Client: A phenylalanine sits on a loop of my target, next to a histidine and alongside a stretch of strands. The protein is a VOC domain-containing protein from Amycolatopsis, possibly just one domain of it, and I have a three-helix minibinder of 86 residues for that site.

The target is: MTIEAVYLETHNWGKTAQFFQALGFELDFATDHNSGLLRNGDGPYVFVAEVPESRPTGMKIVLKGKEVTPDVEVVSPFEDTHFGTREMTVRDPDGREWILQAGS

The starting binder is: PSEEEKKERKKIMNKFLDALEEKLKEIRKELKAKGLSDKQIEKFVDEAYSKYNIKFMLKIRKILPSEAKKVIKEFLKALEEEAKKQ

A model of the two together, with the target as the first chain:
Amino acid sequence: MTIEAVYLETHNWGKTAQFFQALGFELDFATDHNSGLLRNGDGPYVFVAEVPESRPTGMKIVLKGKEVTPDVEVVSPFEDTHFGTREMTVRDPDGREWILQAGS
Amino acid sequence: PSEEEKKERKKIMNKFLDALEEKLKEIRKELKAKGLSDKQIEKFVDEAYSKYNIKFMLKIRKILPSEAKKVIKEFLKALEEEAKKQ
Repeated sequence: MTIEAVYLETHNWGKTAQFFQALGFELDFATDHNSGLLRNGDGPYVFVAEVPESRPTGMKIVLKGKEVTPDVEVVSPFEDTHFGTREMTVRDPDGREWILQAGS
Repeated sequence: PSEEEKKERKKIMNKFLDALEEKLKEIRKELKAKGLSDKQIEKFVDEAYSKYNIKFMLKIRKILPSEAKKVIKEFLKALEEEAKKQ
């Protein structure tokens, strides 16, 4: 499996987008909801989304690869999507959740 | 991706996020009517926003423009079904 994307929550979309652009990331698009998708070359995607100040910011990593039955704690099993991908969420030993995307 | 593909993905994502926020407003009212506390409702809404935002963004590169309305409806239906289990 490889890293496909990072989901990153922020309290300031504009400044966070500028931070990644200063590091050489390009903005694929920005939404009208203070979020956007960034990428540097052929690297993983970074999906940045603004959340309210009252909510702690989080981060999740999306892995992509062949569908497996992992010997790890499963939070939600693989589900079919309408577009040929399957996604599962697993938990690491420290309780972090990881999103596994399987598909063609 | 091409500039045309980026513009189309932006439009689809905005449609989804508009619909997601509207649906979550409806769900807040439904959960309040079921007797959930403000803390329970806030927890559900925050987690659902994150979960469905991620799930949809992961698919945005694979959604044809002609399929967008159908896919959005399916995501919102799944969210509504989760809310009914609360």

Consultant: Every structure and outcome here is computed from structure predictions, with nothing measured at the bench. Each step mutates the incumbent, meaning the best design so far, and is compared with it.

Client: The first step changes binder Asn14 to Asp and Leu17 to Phe, both in helix 1.

Consultant: Predicted affinity decreases. Asn14 hydrogen bonds to the backbone and side chain of target Asp32; Asp keeps only the backbone bond and puts two negative charges together. Phe17 trades target Thr31 for Ser35 and Phe47, and binder Glu21 loses its bond to target His33. Repulsion or extra bulk could be responsible.

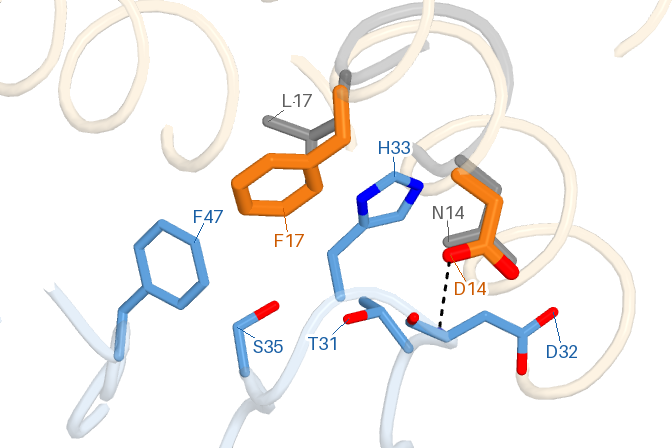
Asn14 to Asp and Leu17 to Phe near target Asp32 and His33, with old side chains gray, new ones orange and target residues blue. The close-ups each come from a single predicted structure, whose polar contacts are dashed; a bond that most other predictions lack is treated as absent in the text.

Client: What about Glu67 to Asn and Glu74 to Asp, in helix 3?

Consultant: Predicted binding is essentially unchanged. Position 67 has no lasting target contact either way. The shorter Asp74 gives up target His82 and only grazes Phe83, so that histidine contact seems dispensable.

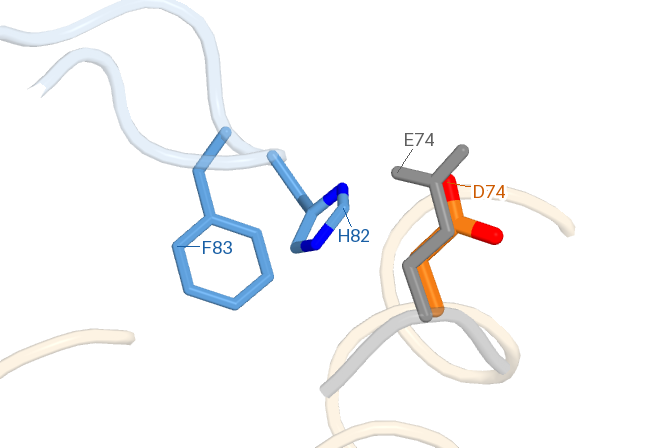
Glu74 to Asp beside target His82 and Phe83.

Client: Back in helix 1, Lys10 to Leu with Leu17 to Tyr?

Consultant: Computed binding goes down sharply. Leu10 keeps target Phe29 and adds Thr31, while Tyr17 keeps Thr31 and His33 and hydrogen bonds to Ser35. Those contacts don't explain the drop.

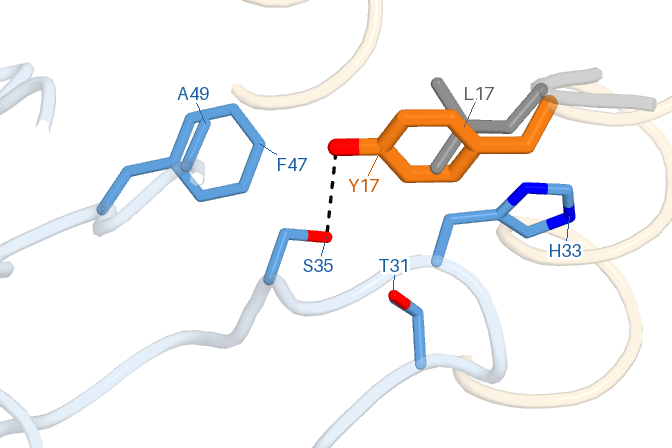
Leu17 to Tyr with target Thr31, His33 and Ser35.

Client: And Leu17 to Asn, together with Leu58 to His in helix 2?

Consultant: The calculation strongly disfavors the pair. In the incumbent, Leu17 rests against target Thr31 and His33, and Leu58 against Val62. The variant cannot be placed reliably, so its contacts are unknown. Making two hydrophobic contact residues polar is a plausible cause.

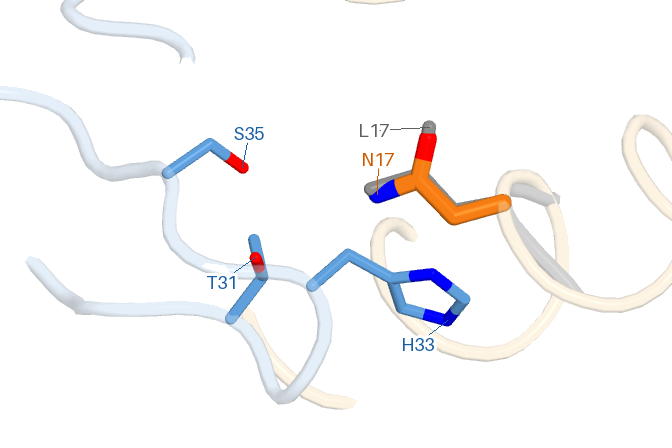
Leu17 to Asn near target Thr31 and His33, with the variant laid onto the earlier pose.

Client: Next come Lys6 to Pro in helix 1 and Asn53 to Asp in helix 2.

Consultant: This is expected to reduce affinity greatly. Pro6 still meets target Asp28, but it has no positive charge and can strain a helix. Asn53 lies against target Phe47, which Asp only brushes, and binder Arg61 loses target Glu4 and Tyr45. A carboxylate may be costly to bury beside an aromatic ring, though the proline could matter too.

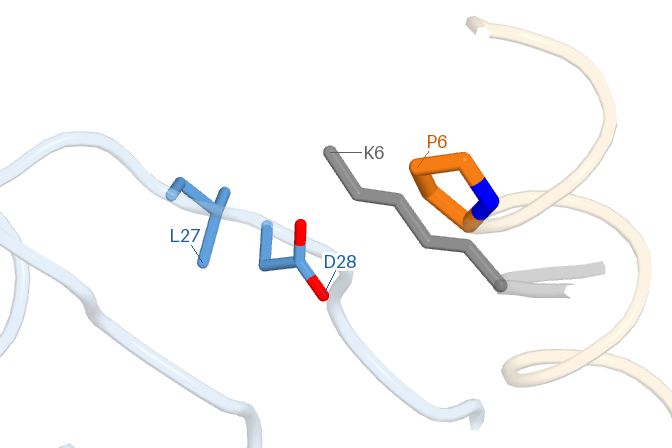
Lys6 to Pro near target Leu27 and Asp28.

Client: How does Met13 to Asp in helix 1 fare, paired with Glu74 to Asp?

Consultant: Predicted affinity falls steeply. Met13 spans target Phe29, Thr31 and Phe47, whereas Asp no longer reaches Phe47 and brings charge into a largely nonpolar patch. Asp74 again slips off target His82, but that was tolerated earlier, so losing the methionine is the likelier cause.

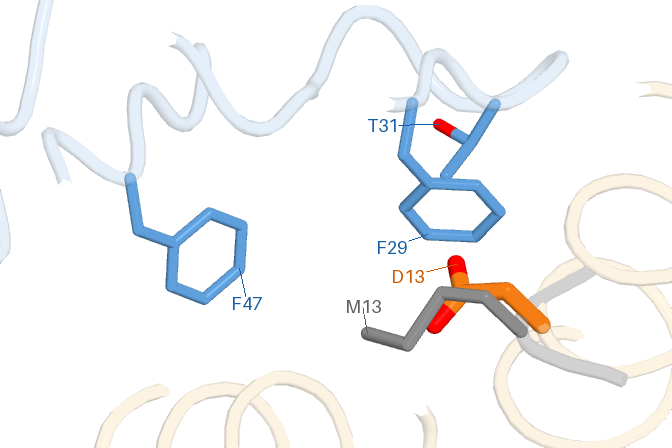
Met13 to Asp among target Phe29, Thr31 and Phe47.

Client: Now Lys6 to Glu, with Val71 to Ala in helix 3.

Consultant: Predicted binding is reduced. Glu6 sets a negative charge beside target Asp28, where the lysine was complementary. Ala71 loses the valine's contact with target Phe83, although other binder residues move in on that ring. Either mutation could carry the cost.

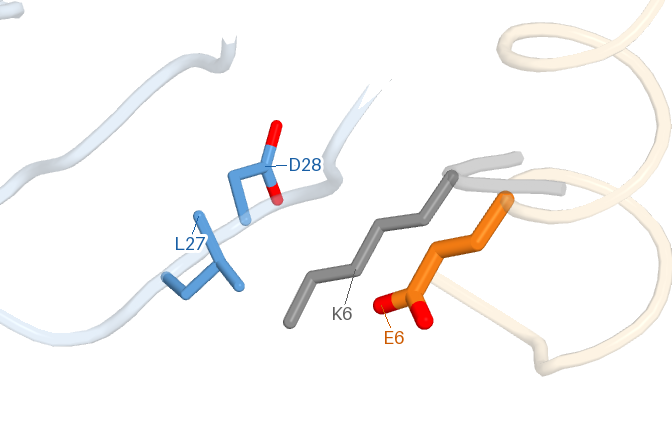
Lys6 to Glu beside target Leu27 and Asp28.

Client: What happens with Tyr49 to Phe and Asn53 to Val, both in helix 2?

Consultant: The pair is expected to enhance affinity, and this becomes the incumbent. Val53 touches target Tyr7 as well as Phe47, while Phe49, like the tyrosine, makes only glancing contacts. Binder Ser50 loses its hydrogen bond to target Glu9. A nonpolar side chain between aromatic rings probably suits this surface better than an amide, but neither mutation appears alone.

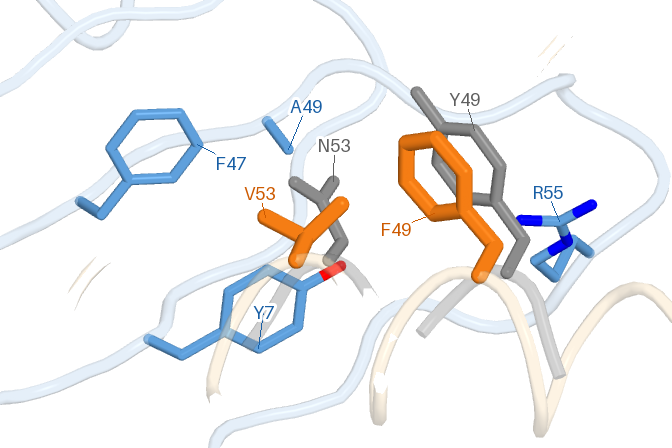
Asn53 to Val and Tyr49 to Phe with target Tyr7, Phe47, Ala49 and Arg55.

Client: From there, Asp46 to Ser and Lys55 to Phe, also in helix 2?

Consultant: Computed binding stays about level. Ser46 still touches target Arg55 but loses the salt bridge. Binder Phe55 exchanges the lysine's salt bridge to target Glu87 for contact with Phe83, Glu87 and Ile99. The new packing may offset the lost charge pairs, or they may contribute little.

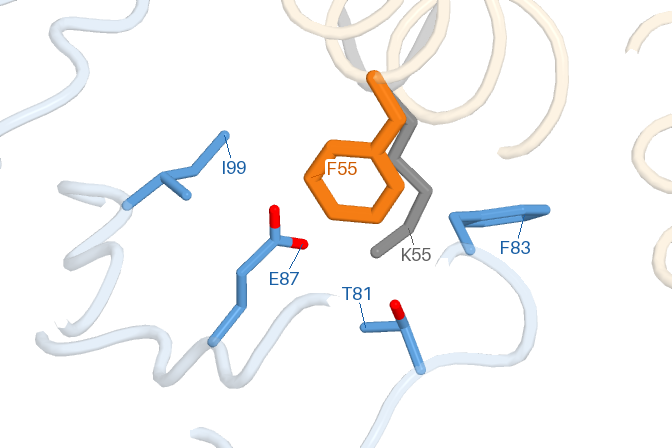
Lys55 to Phe near target Phe83, Glu87 and Ile99.

Client: Take Arg61 to Leu, in the loop after helix 2, and Phe75 to Ala in helix 3.

Consultant: Predicted affinity hardly moves. Leu61 keeps the contact with target Tyr45 without the salt bridge to Glu4, and Ala75 only skims target Phe83, which the larger ring leans on. Neither lost interaction looks essential.

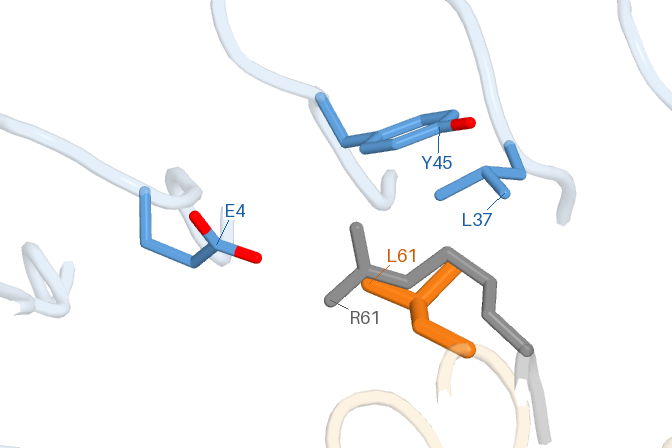
Arg61 to Leu beside target Glu4 and Tyr45.

Client: What of Pro1 to Arg, at the binder's N-terminus, with Asn14 to His?

Consultant: Predicted binding is greatly reduced. Pro1 is hardly engaged, whereas Arg1 brings its charge close to target Arg39. His14 still touches target Asp32 but loses the hydrogen bonds to it and the contact with Thr31. The asparagine's small amide may fit that loop particularly well, though the repulsion could also hurt.

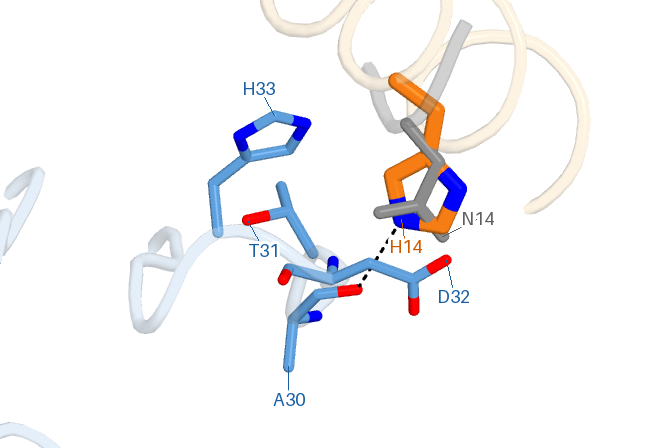
Asn14 to His near target Thr31, Asp32 and His33.

Client: Then Leu17 to Val, with Lys59 to Arg in helix 2?

Consultant: There is a large drop in computed binding. Val17 keeps target His33 but loses Thr31, and binder Glu21 no longer bonds to His33. Arg59 stays against target Phe83 without the lysine's hydrogen bond to its backbone. Valine is shorter than leucine and less suited to a helix, which may explain it, but the pairing leaves this open.

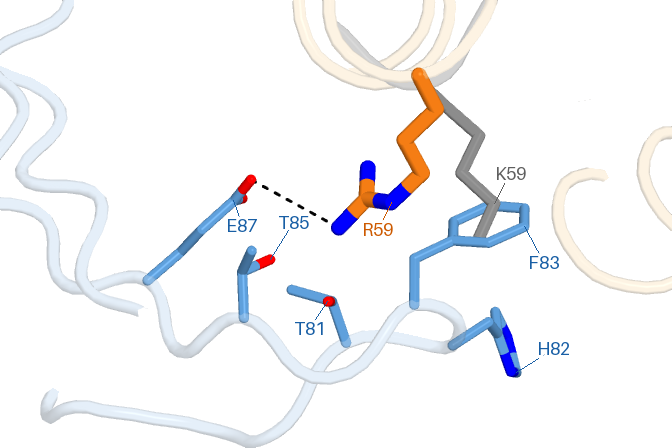
Lys59 to Arg near target Thr81, Phe83 and Glu87.

Client: How about Lys55 to Met and Glu74 to Gln?

Consultant: The calculation has no clear preference. Met55 touches target Glu87 with no salt bridge, and Gln74, like the glutamate, only brushes target His82 and Phe83. Once more, binder position 55 seems not to need its charge.

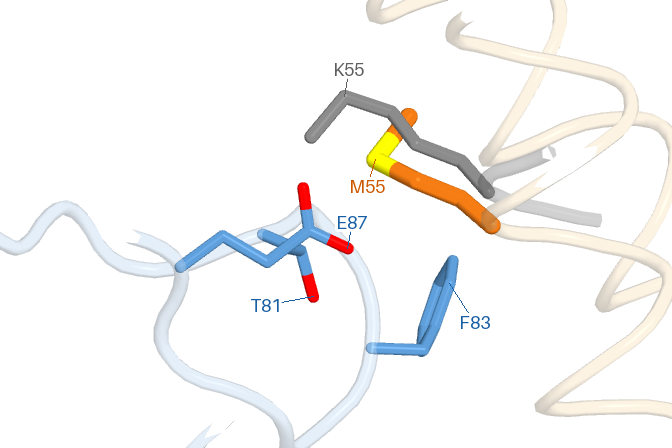
Lys55 to Met with target Thr81, Phe83 and Glu87.

Client: And Lys59 to Glu with Phe75 to Met?

Consultant: Predicted binding is about the same. Glu59 remains against target Phe83 but loses the backbone hydrogen bond, and Met75 drifts off that ring. Tolerance of a charge reversal suggests this edge of the interface is permissive.

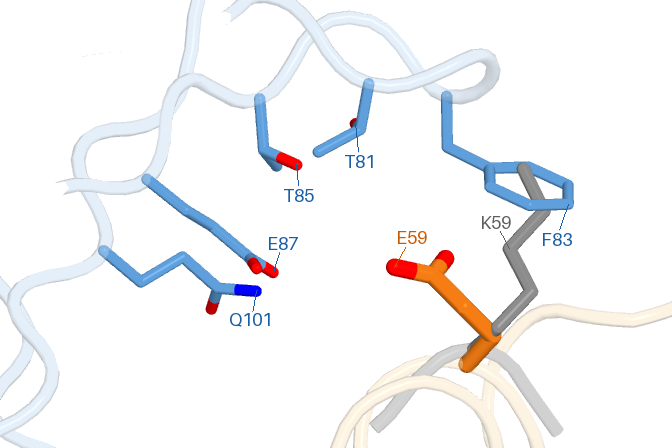
Lys59 to Glu near target Phe83 and Glu87.

Client: In helix 1, what about Lys6 to Glu with Glu21 to Ser?

Consultant: Predicted affinity decreases markedly. The binder shifts on the target: Glu6 leaves target Asp28, and Ser21 bonds to Asp32 where the glutamate bonded to His33. Binder Met13 also loses target Thr31 and Phe47. Both variants with Glu6 are disfavored, which is consistent with repulsion from Asp28, although each has a second mutation.

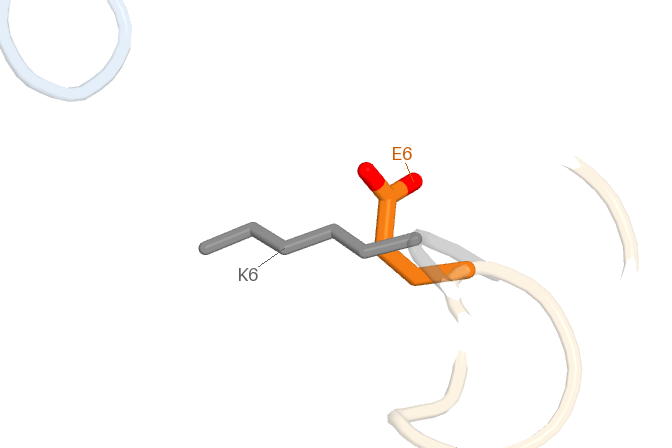
Lys6 to Glu, with the old binder laid onto the new pose and no target residue close enough to draw.

Client: Consider Ile54 to Ser and Lys59 to Arg, in helix 2.

Consultant: Computed binding goes up, making this the incumbent. Ser54 keeps target Tyr7 and Lys60 but lets go of Ile99. Arg59 swaps the backbone bond to target Phe83 for a salt bridge with Glu87 and contact with Thr81, and binder Phe49 settles against target Ala49. A smaller residue at 54 may let the helix sit better. Since Arg59 also appears in the disfavored Val17 variant, that earlier drop now points more toward the valine.

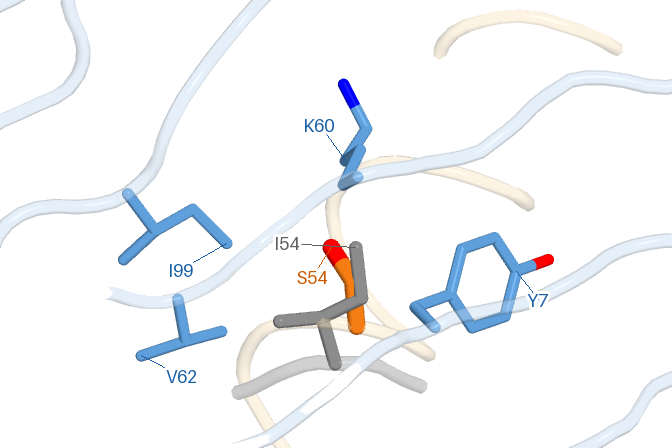
Ile54 to Ser among target Tyr7, Lys60, Val62 and Ile99.

Client: What follows from Arg9 to Lys in helix 1 and Arg59 to Ser?

Consultant: Predicted affinity holds roughly steady. Lys9 lies against target Phe29 as the arginine does. Ser59 keeps target Phe83 but loses Thr81 and the Glu87 salt bridge. That bridge therefore seems dispensable, hinting that Ser54 matters more to the previous gain.

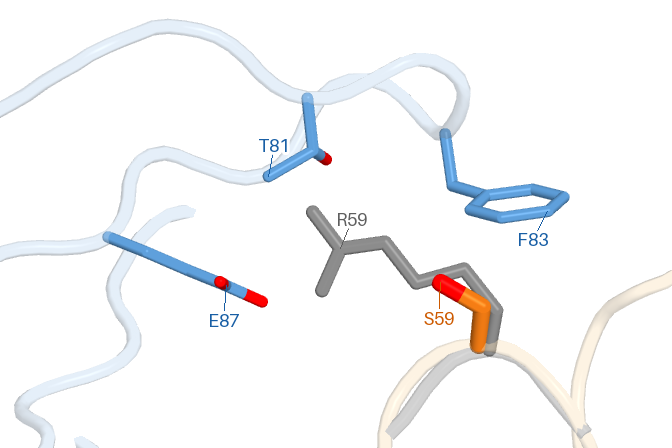
Arg59 to Ser near target Thr81, Phe83 and Glu87.

Client: And Met57 to Leu in helix 2, with Arg59 to Ser?

Consultant: This is expected to reduce affinity. Leu57 keeps target Tyr7, Phe47 and the backbone hydrogen bond to Tyr45, but loses Val6. Ser59 now only grazes target Phe83, and binder Phe49 leaves target Ala49 and Val51. As Ser59 was just tolerated, I suspect that branched leucine fits the strands less well than flexible methionine.

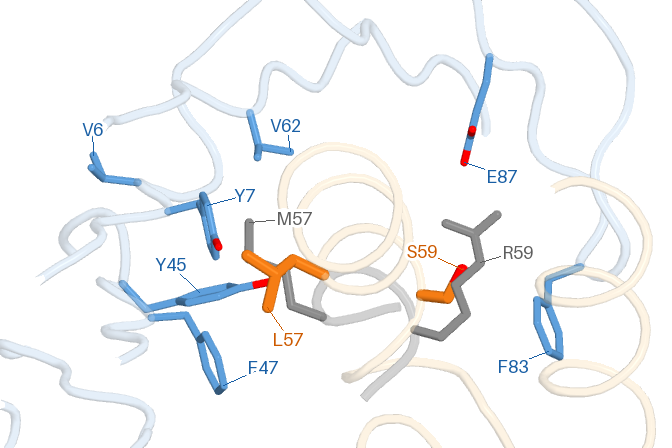
Met57 to Leu and Arg59 to Ser with target Val6, Tyr7, Phe47, Phe83 and Glu87.

Client: What about Arg9 to Lys with Leu58 to Asn?

Consultant: The calculation disfavors it. Lys9 again keeps target Phe29, and it was tolerated before, so suspicion falls on position 58. Asn58 still touches target Val62 and gains a hydrogen bond to Glu87, but that apparently fails to replace leucine's hydrophobic contact.

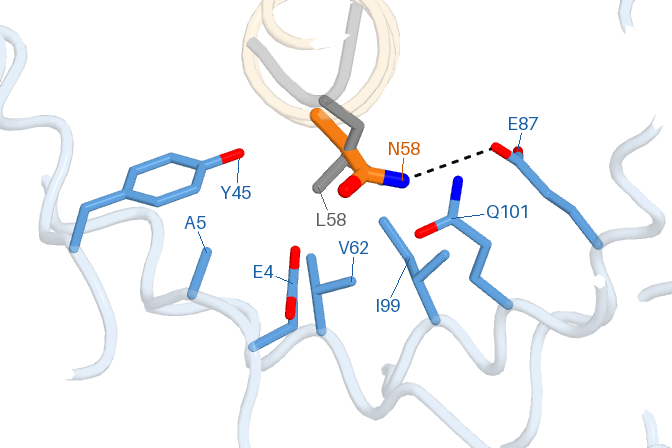
Leu58 to Asn near target Val62, Glu87 and Ile99.

Client: Which design is best overall?

Consultant: The one carrying Tyr49 to Phe, Asn53 to Val, Ile54 to Ser and Lys59 to Arg, all in helix 2. Its predicted binding is greatly improved over the start, and its interface is modelled with confidence.

Its sequence is: PSEEEKKERKKIMNKFLDALEEKLKEIRKELKAKGLSDKQIEKFVDEAFSKYVSKFMLRIRKILPSEAKKVIKEFLKALEEEAKKQ

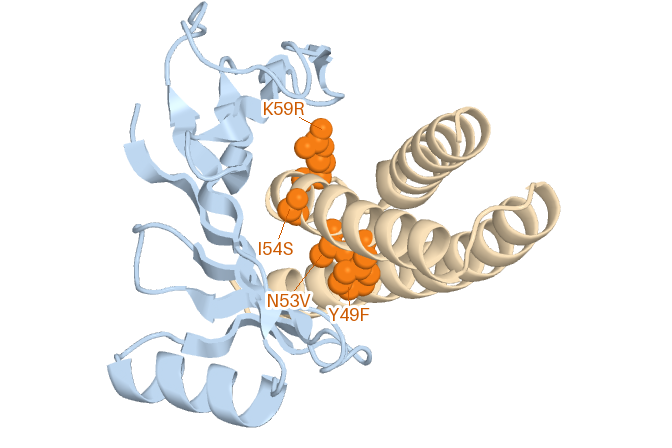
The whole final complex, with the target pale blue, the binder pale orange and the side chains that differ from the start as orange spheres.

Client: So what does this target want from a binder?

Consultant: The predictions favor nonpolar cover for its strands: binder Met13 on target Phe29 and Phe47, Val53 and Met57 on Tyr7 and Phe47, and Leu58 on Val62. They also favor Phe49 near target Ala49 and a small serine at binder position 54. Against the target loop from Thr31 to His33, they favor binder Asn14 for hydrogen bonding and Leu17 for its size and shape; every variant replacing either is disfavored.

Around target His82, Phe83 and Glu87, the calculation allows more freedom, and binder positions 55, 59, 74 and 75 accept varied side chains. Because the mutations come in pairs, these individual preferences are inferences. On that basis, the predictions argue against acids at binder positions 6, 13, 14 and 53, against a polar residue at 58, and against trading a fitted hydrophobic side chain for an extra hydrogen bond.